# Tuning a minibinder against a DUF1488 protein

Our target is a DUF1488 domain-containing protein from an Alphaproteobacteria bacterium: MVFFTFPEDARWNVELDAVEFTVLLGEYQGTVRVHRRVFQRMLDQSPTPERCLEAFHLQRTRFELSVERKLRRRQLTDDGNVEINGRDLRERDPRPVTRVDRVCALETR

Our starting binder is this 64-residue miniprotein: SRRERERRKRELLRRAARLSREIAASGGRPSAELALEYHELQEELYLLFGIPLEEFERIMAAAQ

Predicted complex (target, then binder):
């Protein structure tokens, strides 16, 4: 099975104005960024760095699933990382279509 | 057919071994695409041929 892991390393990136965290798949290591404006839509209060990180932690699984979907679809930034926007978070979670699903025709064996 | 399934199994294992060597050649920093392709082959081998992850890893290590 494809196996993603997410270290507990979320941090604020001042230069990019975003929450940053890591995704791992085997030896691949990617940086995920979620810009402050995404949190602005989630929060009733000003999206300070501290509040953005708190909101990320409270909804961690939602962000992680969005990252997995984008990686499986090869939707990467030019430098091989991942950016999560509001649309990614609103997307419903359809049953993933794997390579194996496309070749399954022999269950009668 | 049984012959066709065995041919497919060997083909998938050969492809995975090549990707494993490419991952090693990347200095331990493969692209997401390379990593995804490699692990998707591992998943296919598990689901179609019952090769568990530990066995797959042993086969790949031996192919280095």
């Amino acid at each position: 099975m494809v196996f993603f892991t997410f270290p507990e390393d979320a941090r604020w990136n001042v230069e990019l104005d975003a929450v940053e965290f890591t995704v791992l798949l085997g030896e691949y290591q990617g940086t995920v960024r979620v810009h402050r404006r995404v949190f602005q839509r989630m929060l009733d209060q000003s999206p300070t760095p501290e509040r953005c990180l708190e909101a990320f932690h409270l909804q961690r699984t939602r962000f992680e699933l969005s990252v997995e979907r984008k990686l499986r679809r090869r939707q990467l930034t030019d430098d091989g990382n991942v950016e999560i926007n509001g649309r990614d978070l609103r997307e419903r979670d359809p049953r993933p279509v794997t390579r194996v699903d496309r070749v399954c025709a022999l269950e009668t064996r | 057919s049984r012959r066709e399934r065995e041919r497919r199994k060997r083909e998938l294992l050969r492809r995975a071994a090549r990707l494993s060597r490419e991952i090693a050649a990347s200095g331990g920093r493969p692209s997401a695409e390379l990593a995804l392709e490699y692990h998707e082959l591992q998943e296919e081998l598990y689901l179609l041929f019952g090769i568990p992850l530990e066995e797959f890893e042993r086969i790949m290590a031996a192919a280095q």

On the target, the site includes Met1, Val2 and Phe4, the stretch from Leu25 to Tyr28, a patch around Leu71, Arg74 and Leu76, and a helix carrying Val100 and Val103. The binder meets it mainly with its second helix and the preceding loop.

Nothing here is measured in a lab: the structures are predicted, and each effect is judged from the computed interface. Every mutation is in the binder, and we compare each variant with the parent, the best design so far.

## E40R+E44D

We begin with Glu40, which forms a salt bridge with the target's Arg74, and Glu44, which has no stable partner. Together the mutations are predicted to weaken binding greatly, and no reliable complex emerges. Arginine at 40 probably turns an attraction into a repulsion.

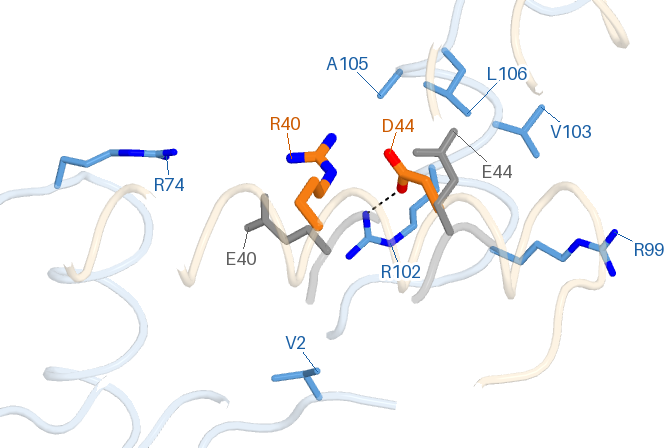
E40R+E44D near target Arg74, Arg99 and Val103, with old side chains gray, new ones orange and target residues blue. Throughout, dashed lines are the polar contacts of just the one model drawn; some don't hold up in repeat predictions, and the text doesn't count them.

## L36E+E37Q

Leu36 nestles among the target's Phe4, Leu25, Leu71 and Arg74, while Glu37 only grazes Arg74. The modelled interaction gets much weaker, with no convincing placement of the binder. The likely cost is burying a charge in a mostly hydrophobic pocket.

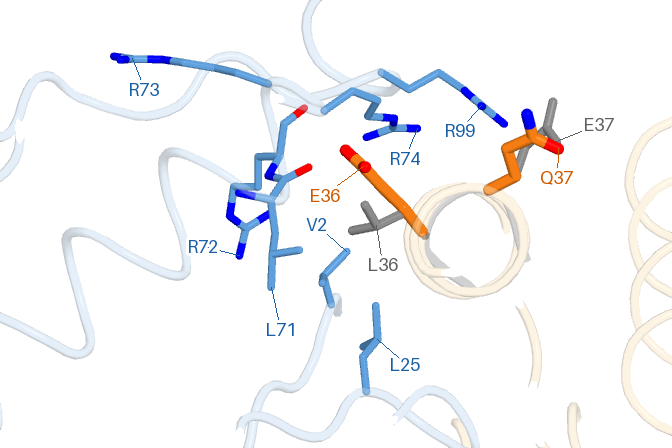
L36E+E37Q overlaid on the parent's pose, near target Leu25, Leu71 and Arg74.

## A32T+L36H

Now that same leucine changes along with Ala32, which rests against the target's Tyr28 and Leu76. This is computed to be strongly unfavorable, and the docking becomes uncertain. Both replacements bring polar groups to greasy surfaces, so either could be responsible.

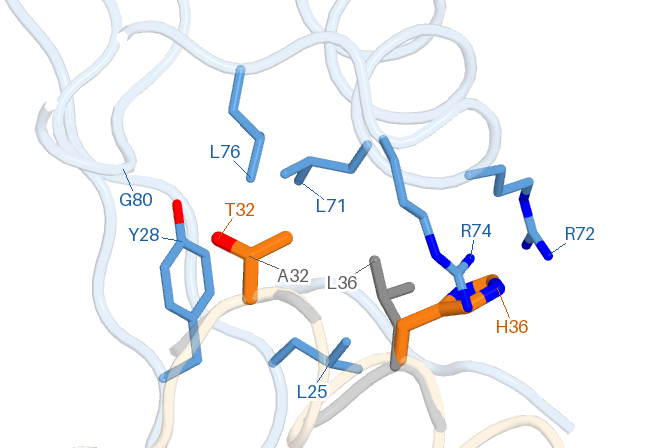
A32T+L36H overlaid on the parent's pose, near target Leu25, Tyr28, Leu71 and Leu76.

## E33R+H39F

Glu33 lies at the edge of the target's Arg74, and His39 leans on its Leu25. Predicted binding weakens sharply, leaving no trustworthy pose. Arg33 may repel the target's arginine, but we cannot separate that from removing the polar atoms at 39.

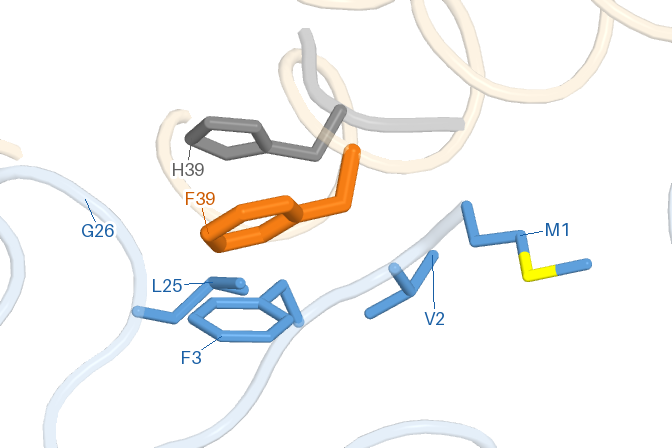
H39F overlaid on the parent's pose, near target Val2, Leu25 and Gly26.

## I23T+S31P

Binder Ile23 and Ser31 only brush the target, at Glu27 and Tyr28 respectively. The modelled interaction gets weaker. Neither new residue holds a contact, and the binder's Pro30 loses target Tyr28, although contacts appear with target Val2 and Arg99. Perhaps a second consecutive proline reshapes the loop.

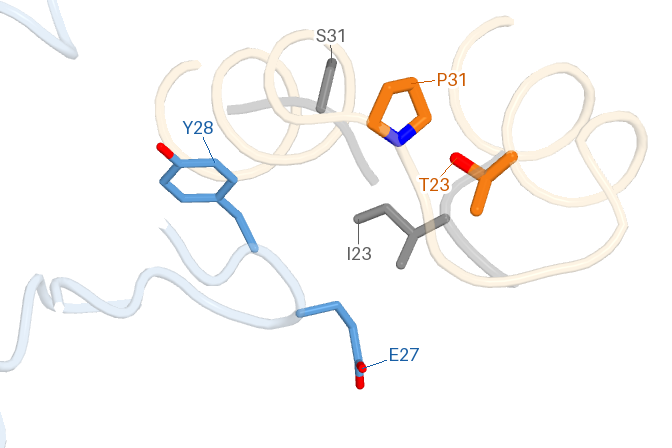
I23T+S31P beside target Glu27 and Tyr28.

## S31V+E33D

Here are two more light touches: Ser31 on the target's Tyr28 and Glu33 on its Arg74. The pair is computed to be unfavorable, and the binder's position is left in doubt. Such faint contacts explain little, though serine often caps the start of a helix, which valine cannot do.

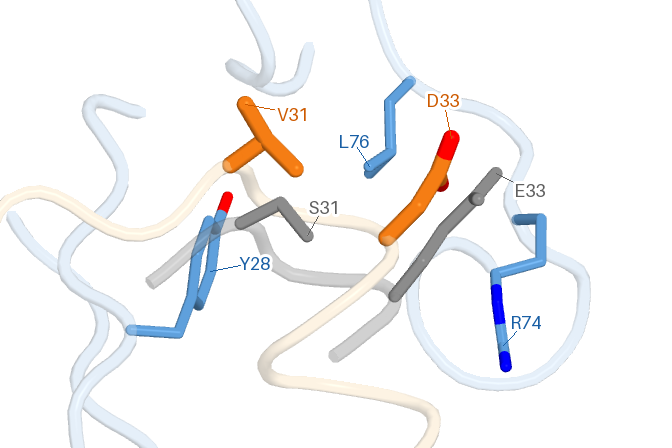
S31V+E33D near target Tyr28, Arg74 and Leu76.

## Q42M+E43P

Gln42 hydrogen-bonds to the backbone of the target's Met1, and Glu43 skims its Met1 and Val2. These mutations are predicted to weaken binding severely, with no dependable complex. Methionine cannot keep that hydrogen bond, and proline probably disrupts the helix.

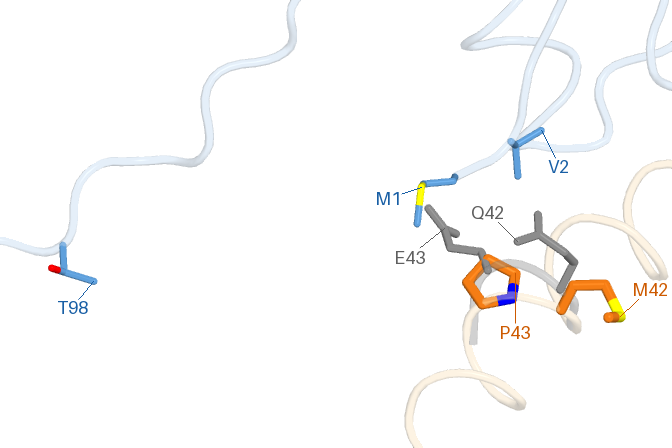
Q42M+E43P near target Met1, Val2 and Thr98.

## E33Q+E40D

Both glutamates face the target's Arg74, Glu33 loosely and Glu40 through its salt bridge. Again the modelled interaction gets far weaker and the pose is unresolved. Aspartate keeps the charge but may lack the reach, while glutamine removes a nearby negative charge.

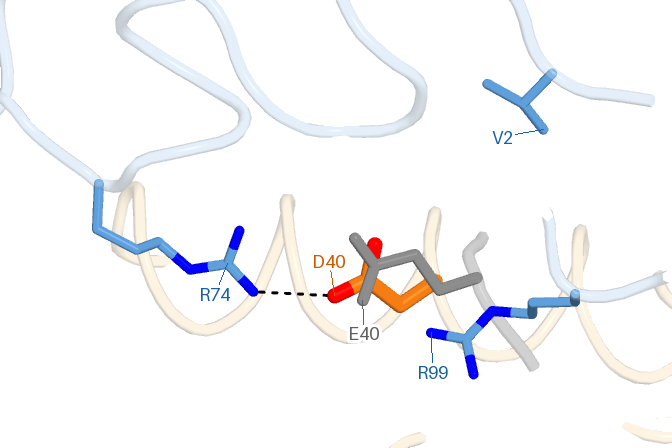
E40D near target Val2, Arg74 and Arg99.

## A35S+E43N

Ala35 fits against the target's Leu25 and Tyr28, and Glu43 is just within reach of its Met1 and Val2. The variant is predicted to weaken binding. Ser35 and Asn43 hydrogen-bond to the backbones of target Leu25 and Met1, respectively, but the binder shifts, losing the packing of Ala35 on target Tyr28 and Leu48 on target Val103. Notice that extra hydrogen bonds need not improve a design.

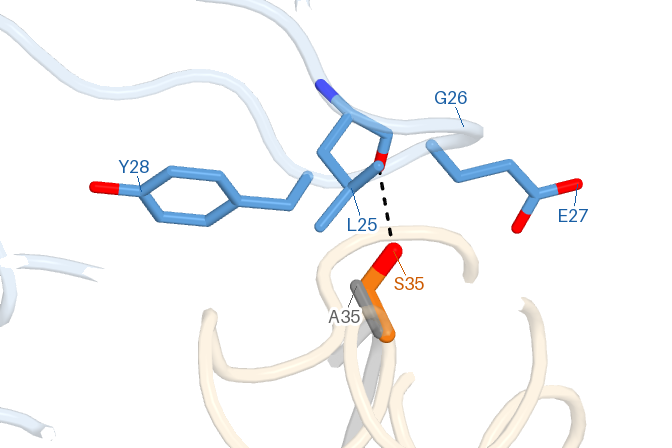
A35S beside the target stretch from Leu25 to Tyr28.

## E43L+L47I

Glu43, marginally touching the target's Met1 and Val2, changes with Leu47, which has no lasting contact. The result is computed to be highly unfavorable, without a credible pose. The old contacts do not account for so large an effect.

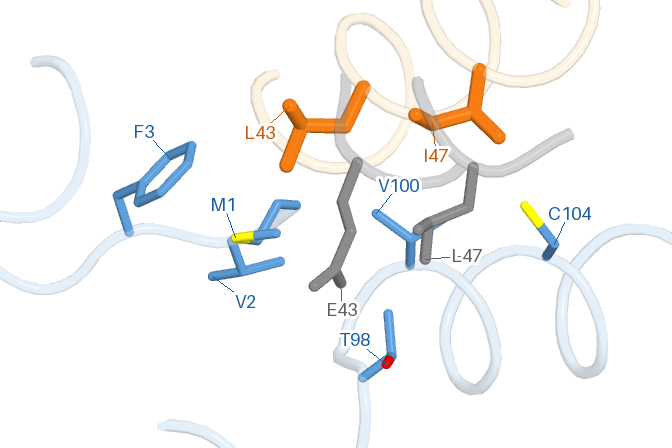
E43L+L47I near target Met1, Val2, Val100 and Cys104.

## R29H+E33L

Arg29 grazes the target's Glu27, as Glu33 does its Arg74. Predicted binding becomes much weaker, and the binder finds no clear position. Each mutation removes a charge near an opposite one, so even these loose pairings may help orient the helix.

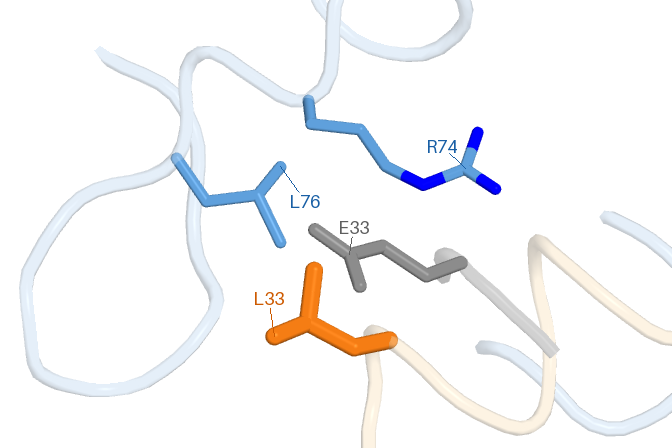
E33L near target Arg74 and Leu76.

## A32L+E40Q

We return to Ala32, against the target's Tyr28 and Leu76, and Glu40, paired with its Arg74. The modelled interaction gets weaker. In a shifted pose, Leu32 touches target Tyr28 and Leu71, Gln40 has no partner, and the binder's Glu33 takes over the salt bridge. Binder Leu48 also leaves target Val103. Added bulk and lost charge could both contribute.

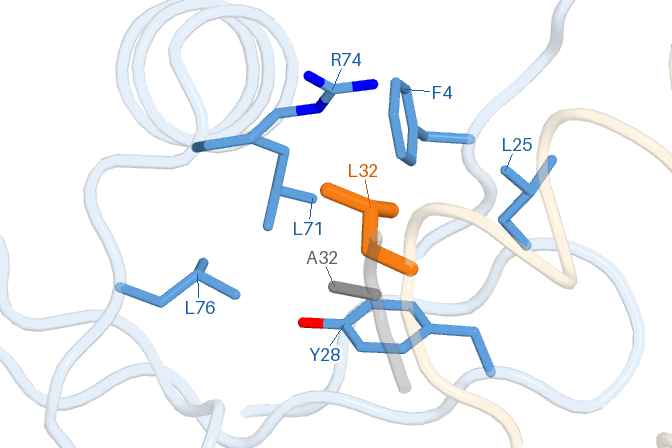
A32L among target Tyr28, Leu71 and Leu76.

## E43P+E44D

Glu43 has only its faint contact with the target's Met1 and Val2, and Glu44 has nothing steady. This combination is computed to be unfavorable, with an uncertain pose. Proline and aspartate both suit the middle of a helix poorly, which may be the reason.

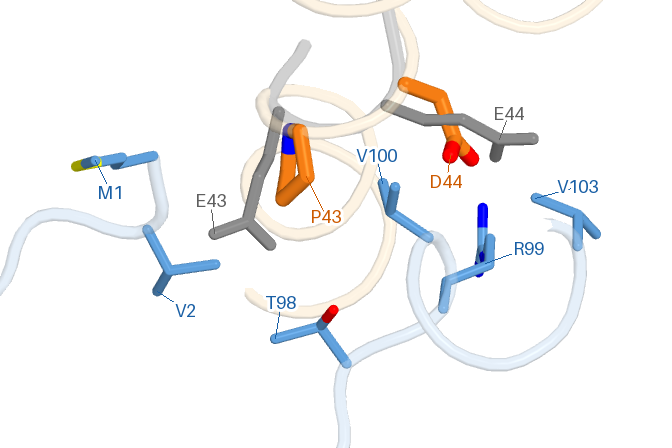
E43P+E44D overlaid on the parent's pose, near target Met1, Val2 and Val100.

## H39Y+L47K

His39 sits against the target's Leu25, while Leu47 has no regular partner. These mutations are predicted to strengthen binding, and the variant becomes the parent. Tyr39 covers target Leu25 and Gly26, and Lys47 makes no stable contact. The pose shifts, drawing binder Leu48 off target Val103, and Glu43 now packs against target Met1 and Val2 and pairs with Arg72.

Tyrosine's broader coverage is a plausible cause, though untested alone. Phenylalanine here fared badly, so either the hydroxyl matters or the accompanying E33R did that damage.

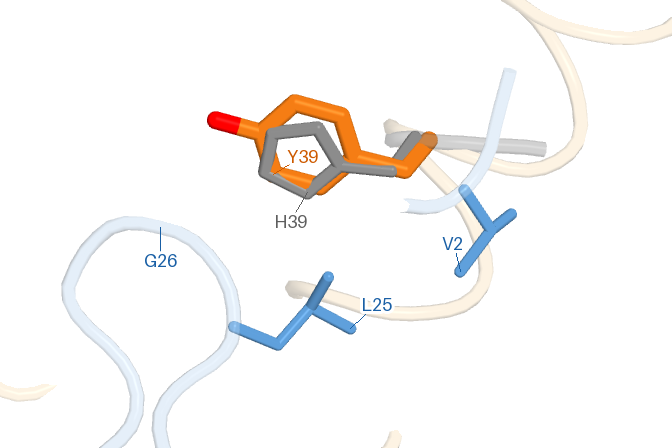
H39Y beside target Val2, Leu25 and Gly26.

## A35K+E43P

In this parent, Ala35 contacts the target's Leu25, and Glu43 engages its Met1, Val2 and Arg72. The modelled interaction gets dramatically weaker, and no pose is convincing. Lysine may crowd a close approach, while proline removes a salt bridge and likely bends the helix.

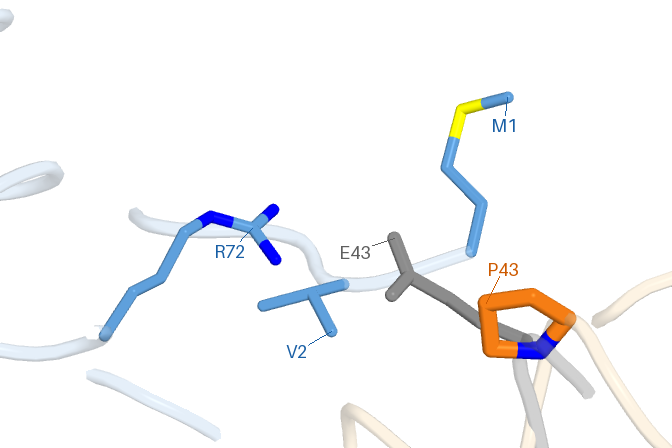
E43P overlaid on the parent's pose, near target Met1, Val2 and Arg72.

## S31V+Y39W

Ser31 lightly touches the target's Tyr28, and Tyr39 lies over its Leu25 and Gly26. The pair is predicted to weaken binding greatly. Trp39 additionally reaches target Val2, and binder Ile23 meets target Glu27, but Val31 holds nothing. The binder's Pro30 loses its packing and Gln42 its hydrogen bond. The larger ring may wedge the surfaces apart, though S31V has featured in a setback before.

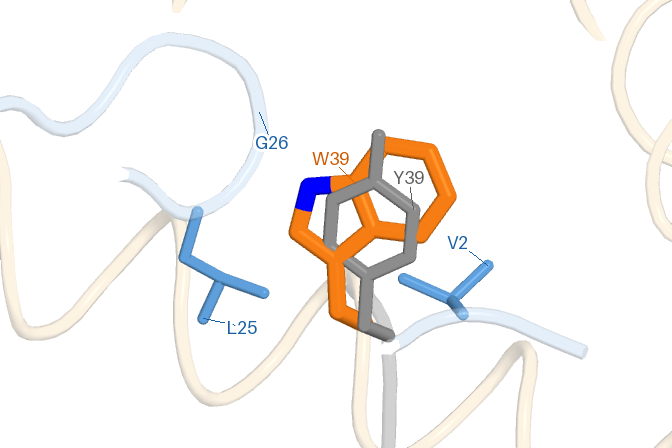
Y39W beside target Val2, Leu25 and Gly26.

## P30K+E43R

Pro30 rests on the target's Glu27 and Tyr28, and Glu43 meets its Met1, Val2 and Arg72. The change is computed to be very unfavorable. The binder moves, leaving Lys30 unengaged and Arg43 against target Cys104, Glu107 and Thr108. Despite other new contacts, Leu36 loses target Phe4 and Gln42 loses target Met1. Losing the loop's packing and reversing a charge may both displace the helix.

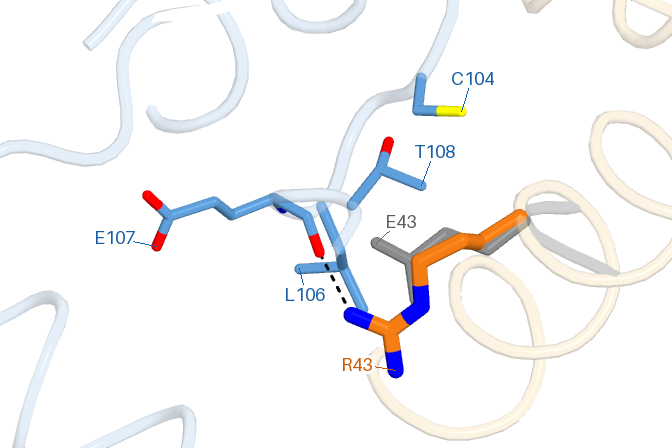
E43R near target Cys104, Glu107 and Thr108, with the parent overlaid on the new pose.

## K47L+F49H

Neither Lys47 nor Phe49 touches the target consistently. The modelled interaction gets stronger, so we carry both mutations forward. Restored Leu47 packs against the target's Met1 and Val100, while His49 stays unengaged. Binder Glu40 and Tyr46 gain contacts with target Val2 and Met1, respectively, although binder Arg15 approaches the like-charged target Arg99.

Leucine plausibly suits this hydrophobic patch. Yet it made no stable contact in the starting design, so its value seems to depend on the pose, and His49 may help indirectly.

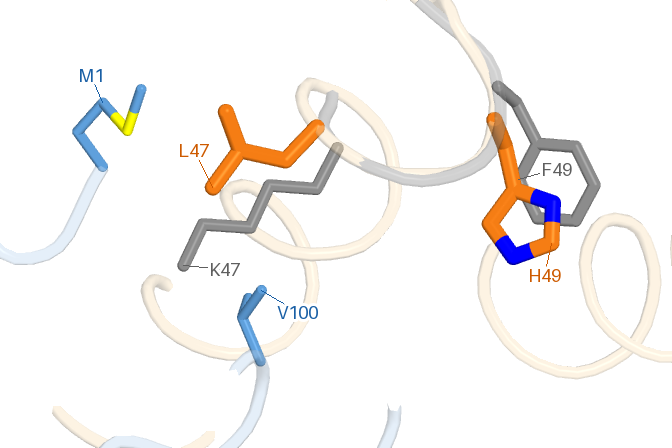
K47L+F49H near target Met1 and Val100, with the parent overlaid on the new pose.

## S26T+Y46I

Ser26, in the first helix, has no steady contact, and Tyr46 lies against the target's Met1. This variant is predicted to strengthen binding and becomes the parent. Thr26 remains unengaged, while Ile46 keeps the Met1 contact. A compact aliphatic side chain may fit methionine better, but the contacts alone do not explain the gain.

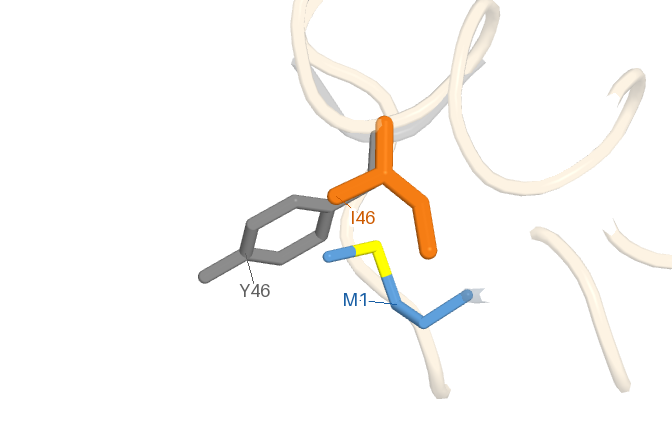
Y46I beside target Met1.

## The resulting design

That variant is our best overall: SRRERERRKRELLRRAARLSREIAATGGRPSAELALEYYELQEELILLHGIPLEEFERIMAAAQ

It differs from the start by S26T+H39Y+Y46I+F49H, with position 47 back at leucine. Its predicted binding is much stronger than the starting design's, and the interface is modelled with confidence.

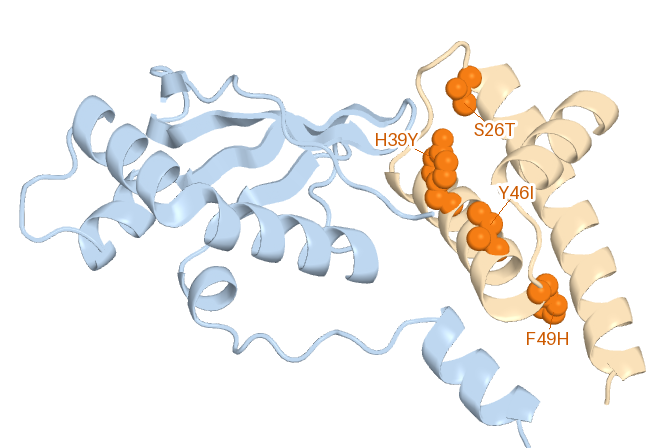
The final complex, with the target pale blue, the binder pale orange and side chains that differ from the start as orange spheres.

## What this target wants

Because mutations always come in pairs, our lessons about single positions are inferences. The predictions favor a continuous hydrophobic face on the binder's second helix. Leu36 fills the pocket around target Phe4, Leu25 and Leu71, and Tyr39 spans target Met1, Val2, Leu25 and Gly26. Aliphatic residues at binder positions 46 to 48 cover the target's Met1, Val100, Val103 and Cys104. Toward the loop, Pro30 and the small alanines at 32 and 35 sit close against the target's Leu25-to-Tyr28 stretch.

They also favor keeping the binder's polar residues: Glu40 for target Arg74, Gln42 for the target's Met1 backbone, and Ser31, Glu33 and Glu43, whose replacements appear only in poorer variants. Binder Arg8 and Arg15 end up near target Arg99, a possible repulsion that remains untested.

What the predictions discourage in the binder is polarity at 36, bulk at 32 or 35, proline within the helix, and shortening, neutralizing or reversing the acid that faces the target's Arg74.